Editing a minibinder against nucleoid-associated protein KY440_08315

The target is nucleoid-associated protein KY440_08315 from Actinomycetota.

Target sequence: MQQLMKQAQKMQQQLAQAQEQLAATEVSGTAGGGLVTATVTGSGEVLAVKIDPKAVDPDDVESLEDLVVAAIRDAASNAQELQQTTMGPLAGGLGGLGLPGM

Starting binder: SPEAEAEVRRSPLYALLKMSQTLLDEIARRLRETKDPGEIRELREDLAKVEGMLKSVRRIARVPKRLHPAYYIVEREAEELLRRVDEVAAQ

This is the structural model for those sequences.
Amino acid sequence: MQQLMKQAQKMQQQLAQAQEQLAATEVSGTAGGGLVTATVTGSGEVLAVKIDPKAVDPDDVESLEDLVVAAIRDAASNAQELQQTTMGPLAGGLGGLGLPGM
Amino acid sequence: SPEAEAEVRRSPLYALLKMSQTLLDEIARRLRETKDPGEIRELREDLAKVEGMLKSVRRIARVPKRLHPAYYIVEREAEELLRRVDEVAAQ
Repeated sequence: MQQLMKQAQKMQQQLAQAQEQLAATEVSGTAGGGLVTATVTGSGEVLAVKIDPKAVDPDDVESLEDLVVAAIRDAASNAQELQQTTMGPLAGGLGGLGLPGM
Repeated sequence: SPEAEAEVRRSPLYALLKMSQTLLDEIARRLRETKDPGEIRELREDLAKVEGMLKSVRRIARVPKRLHPAYYIVEREAEELLRRVDEVAAQ
């Protein structure tokens, strides 16, 4: 039990460190061939949206709204991939029997 | 989807939940077998460590939706076991 407890505590500490690193890392996503760029953290917090003035048509605001959503979704997807790459190696292969509720 | 399920099972949080479940099962087993007040105190300390890890992970990382049922069940097991340890210690 003592060895498993220490292993669990180390895993928790590594998860905490990885999450702090993700929160400090910036990830971008784009839409419209780069007309809109979104920046999020590795943990998914939206930091910025940059819009090329060429994407702005006052008579078609809906297209701009769609591009912004697409850019944020692309950034979020990229952040998710970073989370999996950063977190995946920490697991250590304990995938035997399932958890309750799974 | 089997691919999504396999991905969840490889996650570090899933691994931590599995380790926590194993620790809780062992604590529960020893609690049923012991009458030694010193061992009961040690089991309570170990249980507090497991509960602390689970609560710390929740504050630090957003628990993926696919793991919500499992996380909740394991955390509840830890809380119920803590109440039982306190009941046994009071006898």

All structures and effects on binding described here were computed, not measured.

Round 1 changed binder Arg9 to Leu, Lys49 to His and Ile73 to Trp, and computed binding went down. In helix 3, Lys49 had rested against target Met5, which His only grazed. In helix 4, Trp lost Ile73's contact with target Pro100, while position 9 in helix 1 had hardly been involved. Either loss could have mattered.

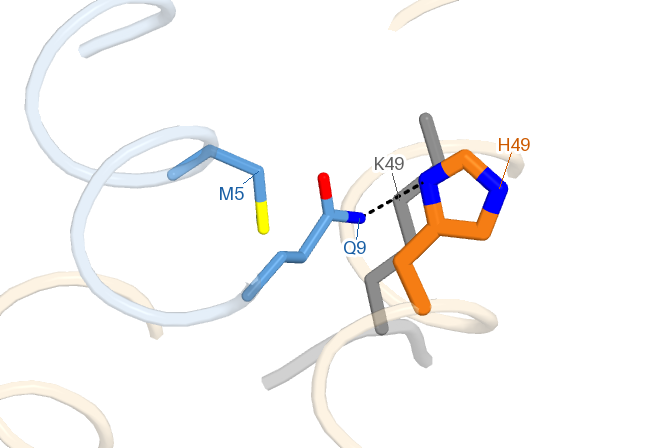
Lys49 to His near target Met5 and Gln9, with the old side chain gray, the new one orange and the target blue. Dashes in these pictures mark polar contacts in a single prediction; the discussion ignores those that don't recur across predictions.

Round 2, Tyr14 to Phe in binder helix 2, was predicted to be neutral. Tyr had lain against target loop residues Leu99 and Met102, whereas Phe only brushed Met102. Neither the hydroxyl nor those contacts seemed essential, and the working design kept Tyr.

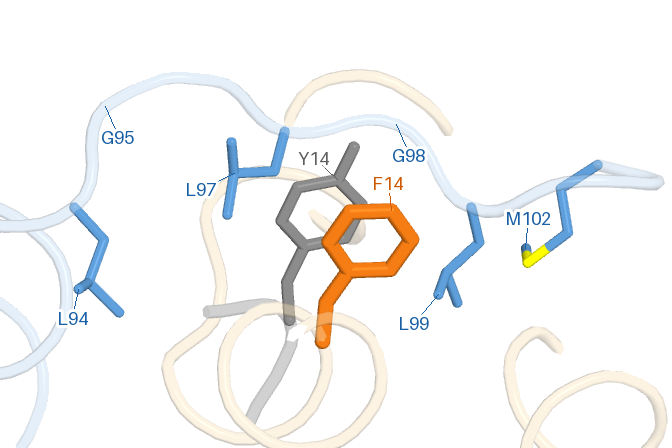
Tyr14 to Phe near target Leu97, Leu99 and Met102.

In round 3, Pro12 to Ala in helix 2 left computed binding about level and was not kept. Pro had touched target Leu15, Met87 and Leu90. The binder shifted and Ala met Leu90 and Leu94, with new contacts elsewhere perhaps compensating.

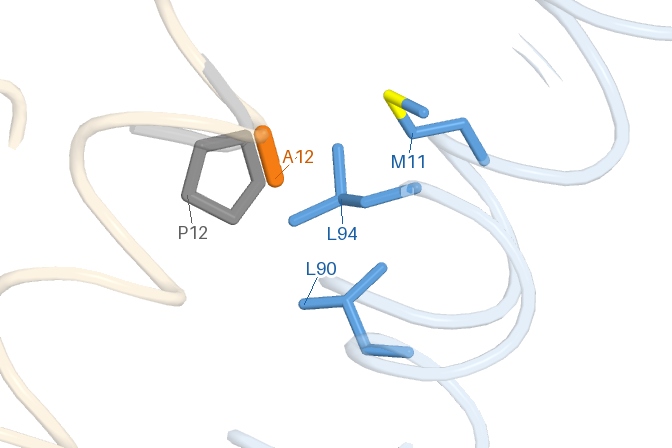
Pro12 to Ala near target Met11, Leu90 and Leu94, with the old binder overlaid on the new pose.

Round 4 combined Pro12 to Phe, Leu16 to Gln and Val57 to Met, and was predicted to be deleterious. The complex could not be modelled reliably, so any explanation is tentative. Binder Leu16 had sat against target Ala8, Met11 and Gln12, a largely nonpolar patch that Gln might suit poorly. Val57 had made no lasting contact.

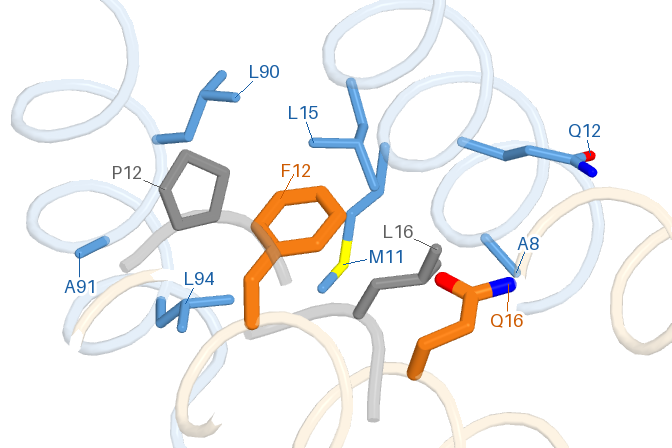
Pro12 to Phe and Leu16 to Gln near target Ala8, Met11, Gln12 and Leu15.

With Met53 to Leu and Val74 to Arg in round 5, computed binding went up, and both entered the working design. Leu53 in helix 3 touched the same target Ala8, Gln9 and Gln12 as Met, and the less flexible side chain may have fitted better. Arg74 lost Val's faint contact with target Pro100. The binder also shifted, and its Asp46 gained a hydrogen bond to target Gln2. Neither edit was tested alone.

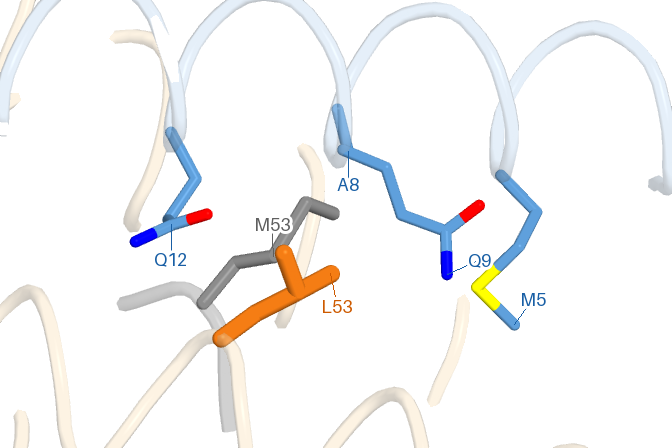
Met53 to Leu near target Ala8, Gln9 and Gln12.

Round 6 tried Pro64 to Lys in helix 3, which was predicted to be beneficial and was kept. Pro had grazed target Ser43, and Lys only skimmed Gln19, Gln83 and Met102. Nearby, however, binder Arg66 gained contact with target Gly44, and binder Leu67 with Ala79 and Gln80. Removing proline's backbone constraint may have let this stretch settle against the target.

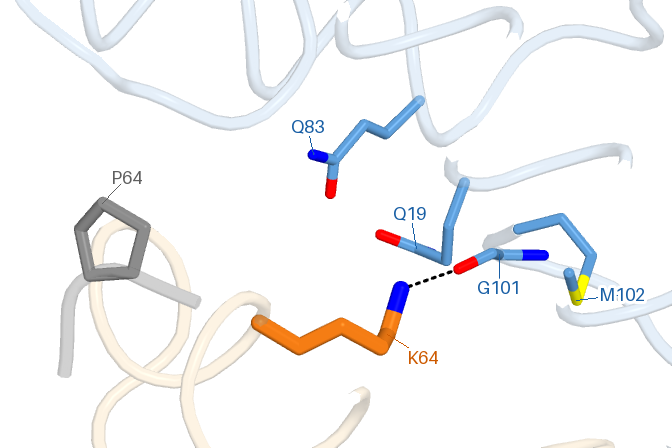
Pro64 to Lys near target Gln19, Gln83 and Met102, with the old binder overlaid on the new pose.

Round 7 made Pro12 to Met, Leu16 to Val and Leu23 to Gly, all in helix 2, and computed binding fell steeply. No trustworthy placement of the binder emerged. Leu16 had covered the target from Ala8 to Leu15, and Leu23 had met Leu4 and Met5. Shrinking both plausibly removed hydrophobic surface, and Gly also tends to weaken helices.

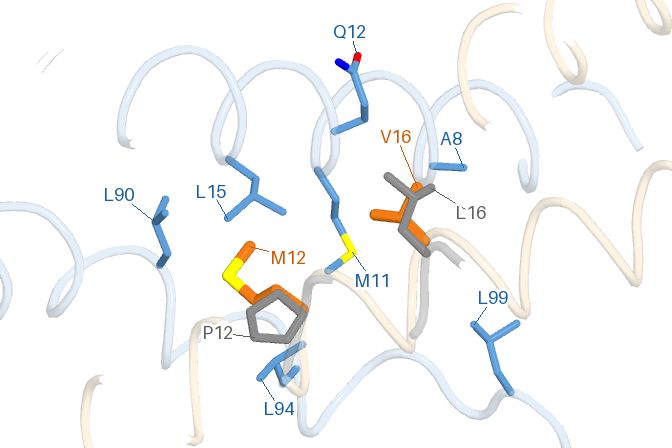
Pro12 to Met and Leu16 to Val near target Ala8, Met11, Gln12 and Leu15.

Pro12 to Asn, Arg30 to Tyr and Arg66 to Val, in round 8, were predicted to be strongly deleterious. Asn12 gained a hydrogen bond to the backbone of target Ala91, and Tyr30 met target Met1 more closely than Arg had. But Val66 lost target Gly44, and binder Leu67 lost Gly44 and Ala76. That loosening, or a polar Asn among hydrophobic residues, may have outweighed the gains.

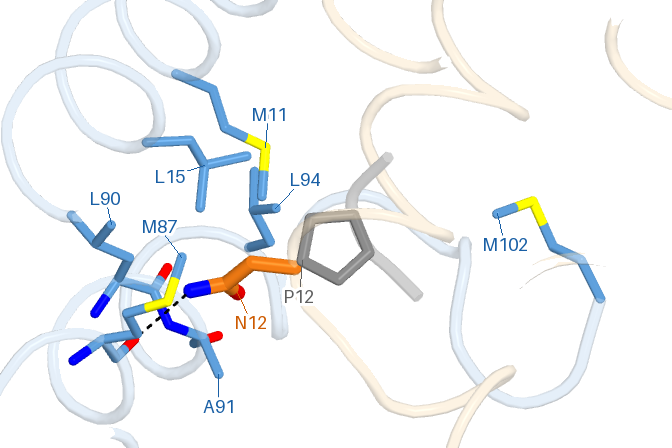
Pro12 to Asn near target Met11, Leu15, Leu90 and Ala91.

Round 9 paired Leu23 to Asn with Leu43 to Ala, and computed binding dropped sharply. Asn23 still reached target Leu4 and Met5 and added Met1, but an amide is a poor partner for those greasy side chains. Ala43 in helix 3 lost a marginal contact with Met1. The binder shifted, giving up contacts with target Met11 and the hydrogen bond to Gln2.

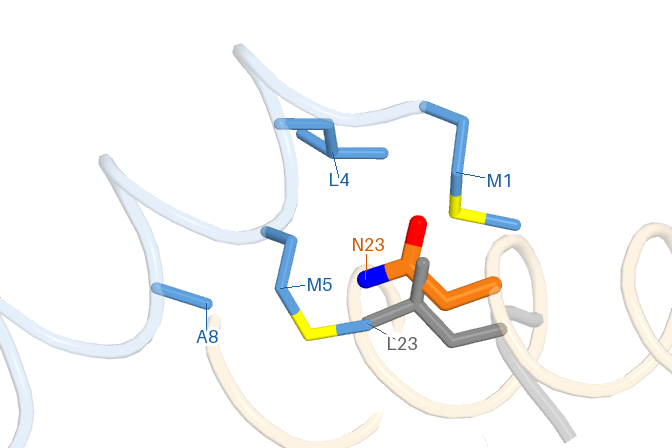
Leu23 to Asn near target Met1, Leu4 and Met5.

For round 10, Arg10 to His, Glu26 to Arg and Leu53 to Trp together lowered computed binding. His10 met target Met102, while Arg26 kept only a trace of Glu's contact with target Met1. Trp53 retained Leu's partners and added target Met5, but binder Val50 lost Met5 and Asp46 lost its hydrogen bond. The large ring may have crowded its neighbours.

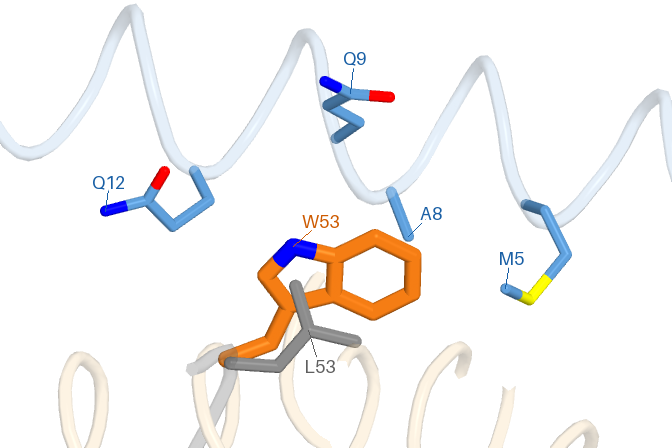
Leu53 to Trp near target Met5, Ala8, Gln9 and Gln12.

Round 11, Ile27 to Leu with Asp46 to Ile, was predicted to be highly deleterious. The binder docked differently. Position 27 moved from target Met1 to Met11, and position 46 from Gln2 and Met5 to Ala8, Met11 and Gln12. Ile cannot make Asp's side-chain hydrogen bond, which may have helped align the helices.

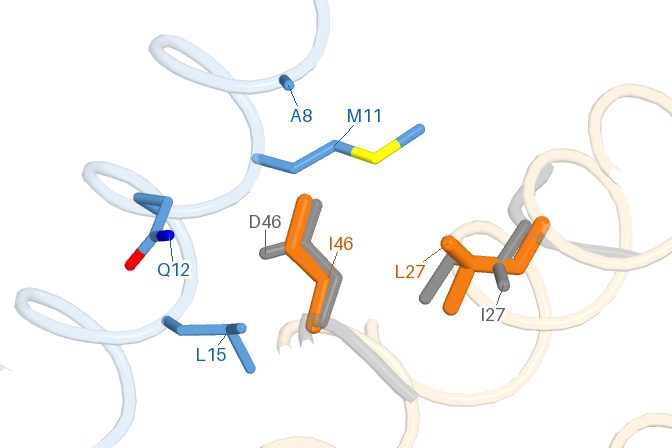
Asp46 to Ile and Ile27 to Leu near target Ala8, Met11 and Gln12, with the old binder overlaid on the new pose.

In round 12, Val50 to Tyr in helix 3 sent computed binding far down. Both side chains touched target Met5, but with Tyr present, binder Leu23 lost Met5, Ala15 lost target Met11 and Leu16 lost target Leu15. The ring was probably too bulky and eased helix 2 away.

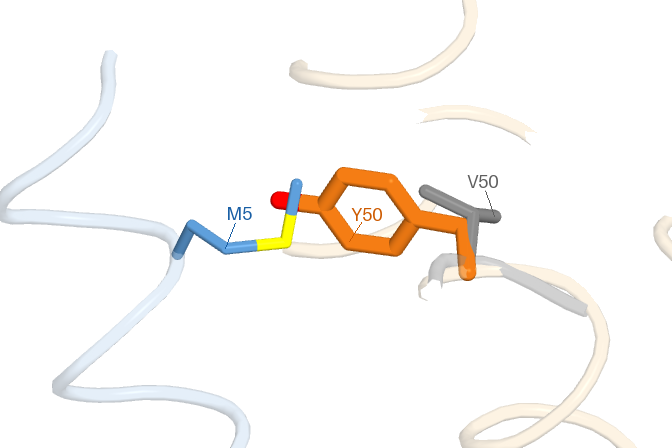
Val50 to Tyr near target Met5.

Round 13 brought Ala15 to Met, Lys64 to Leu and Arg74 to Val. The set was predicted to be beneficial and became the working design. Binder Met15 offered target Met11 more nonpolar surface than Ala had. Unlike the loosely placed Lys, Leu64 nestled against target Gln83 and Met87, and its backbone hydrogen-bonded to Gln83. Binder Glu7 and Arg10 also gained target Pro89. Position 74 made no lasting contact either way, so the other edits seem the likelier contributors.

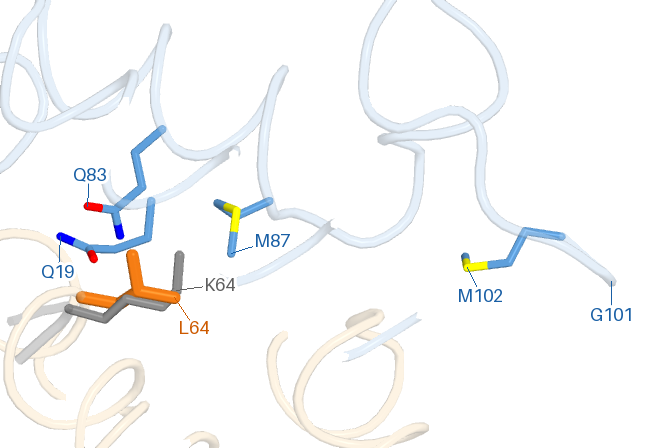
Lys64 to Leu near target Gln19, Gln83 and Met87.

Computed binding went down when round 14 changed Arg66 to Lys and Leu67 to Met at the end of helix 3. Arg had hydrogen-bonded to the backbone of target Ser43 and lain against Gly44, whereas Lys only brushed Ser43. Met67 kept most of Leu's contacts but lost target Gln83. Arginine's longer reach and leucine's branched shape may both have mattered.

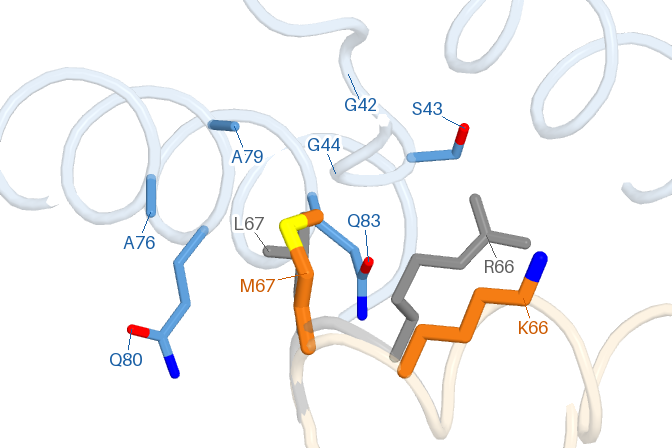
Leu67 to Met and Arg66 to Lys near target Ser43, Gly44, Gln80 and Gln83.

Round 15 combined Glu26 to Arg with Leu67 to Phe and was predicted to be severely deleterious. Arg26 again loosened contact with target Met1. Phe67 reached target Ala76 but lost Ser43, Gln83 and the backbone hydrogen bond to Gln80, suggesting a poor fit for the ring. Binder helix 1 also lost its contacts with target Gln84 and Pro89.

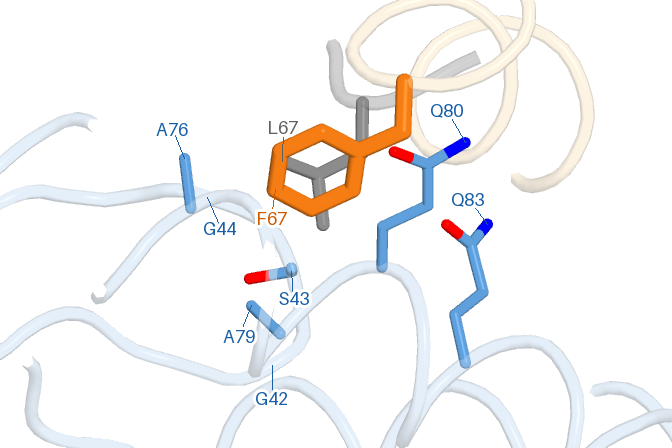
Leu67 to Phe near target Gly44, Ala76, Ala79 and Gln80.

Round 16 tested Pro12 to Phe, Asp46 to Met and Ser56 to Asp, and computed binding declined. Phe12 kept target Leu97 and Leu99 but traded Leu15, Gly88 and Met102 for other neighbours. Met46 still touched target Gln2 without hydrogen-bonding to it, while Asp56 preserved Ser's hydrogen bond to target Gln12. Binder Glu7 lost its bond to target Gln84. The contacts did not single out a cause.

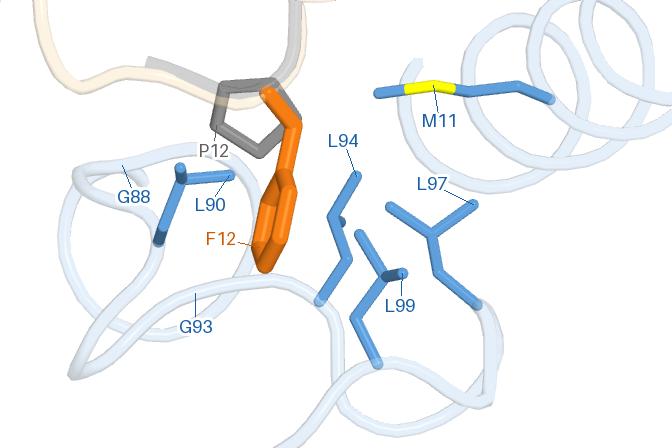
Pro12 to Phe near target Met11, Leu90, Leu97 and Leu99.

The best design was the one from round 13, with a confidently modelled interface and far better predicted binding than the start. Its net edits were Ala15 to Met, Met53 to Leu and Pro64 to Leu.

Final binder: SPEAEAEVRRSPLYMLLKMSQTLLDEIARRLRETKDPGEIRELREDLAKVEGLLKSVRRIARVLKRLHPAYYIVEREAEELLRRVDEVAAQ

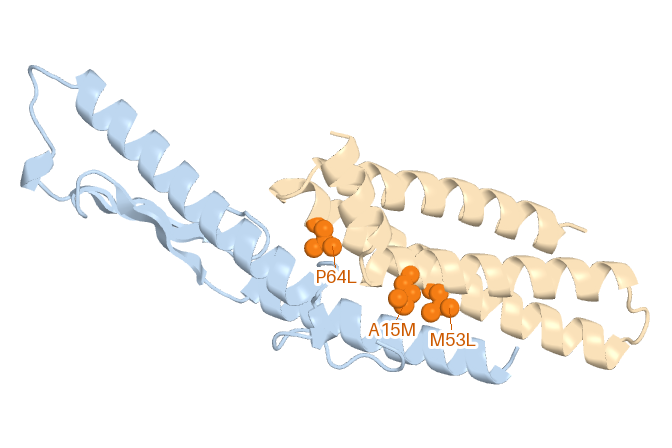
The final complex, with the target pale blue, the binder pale orange and side chains that differ from the start as orange spheres.

The predictions favored a snug nonpolar face along the target's first helix, from Met1 to Leu15, supplied by binder Met15, Leu16, Met19, Leu23, Ile27, Val50 and Leu53. Binder Asp46 and Ser56 added hydrogen bonds to target Gln2 and Gln12. At a second patch, around target Ser43, Gly44 and Ala79 to Met87, they favored Leu at binder 64 and 67 and Arg at 66.

They argued most directly against Tyr at binder 50 and Pro at 64. With less certainty, since these edits came in groups, they also disfavored small or polar residues at 16 and 23, aromatic rings at 53 and 67, Arg at 26, nonpolar replacements for Asp46, and Phe, Met or Asn at 12.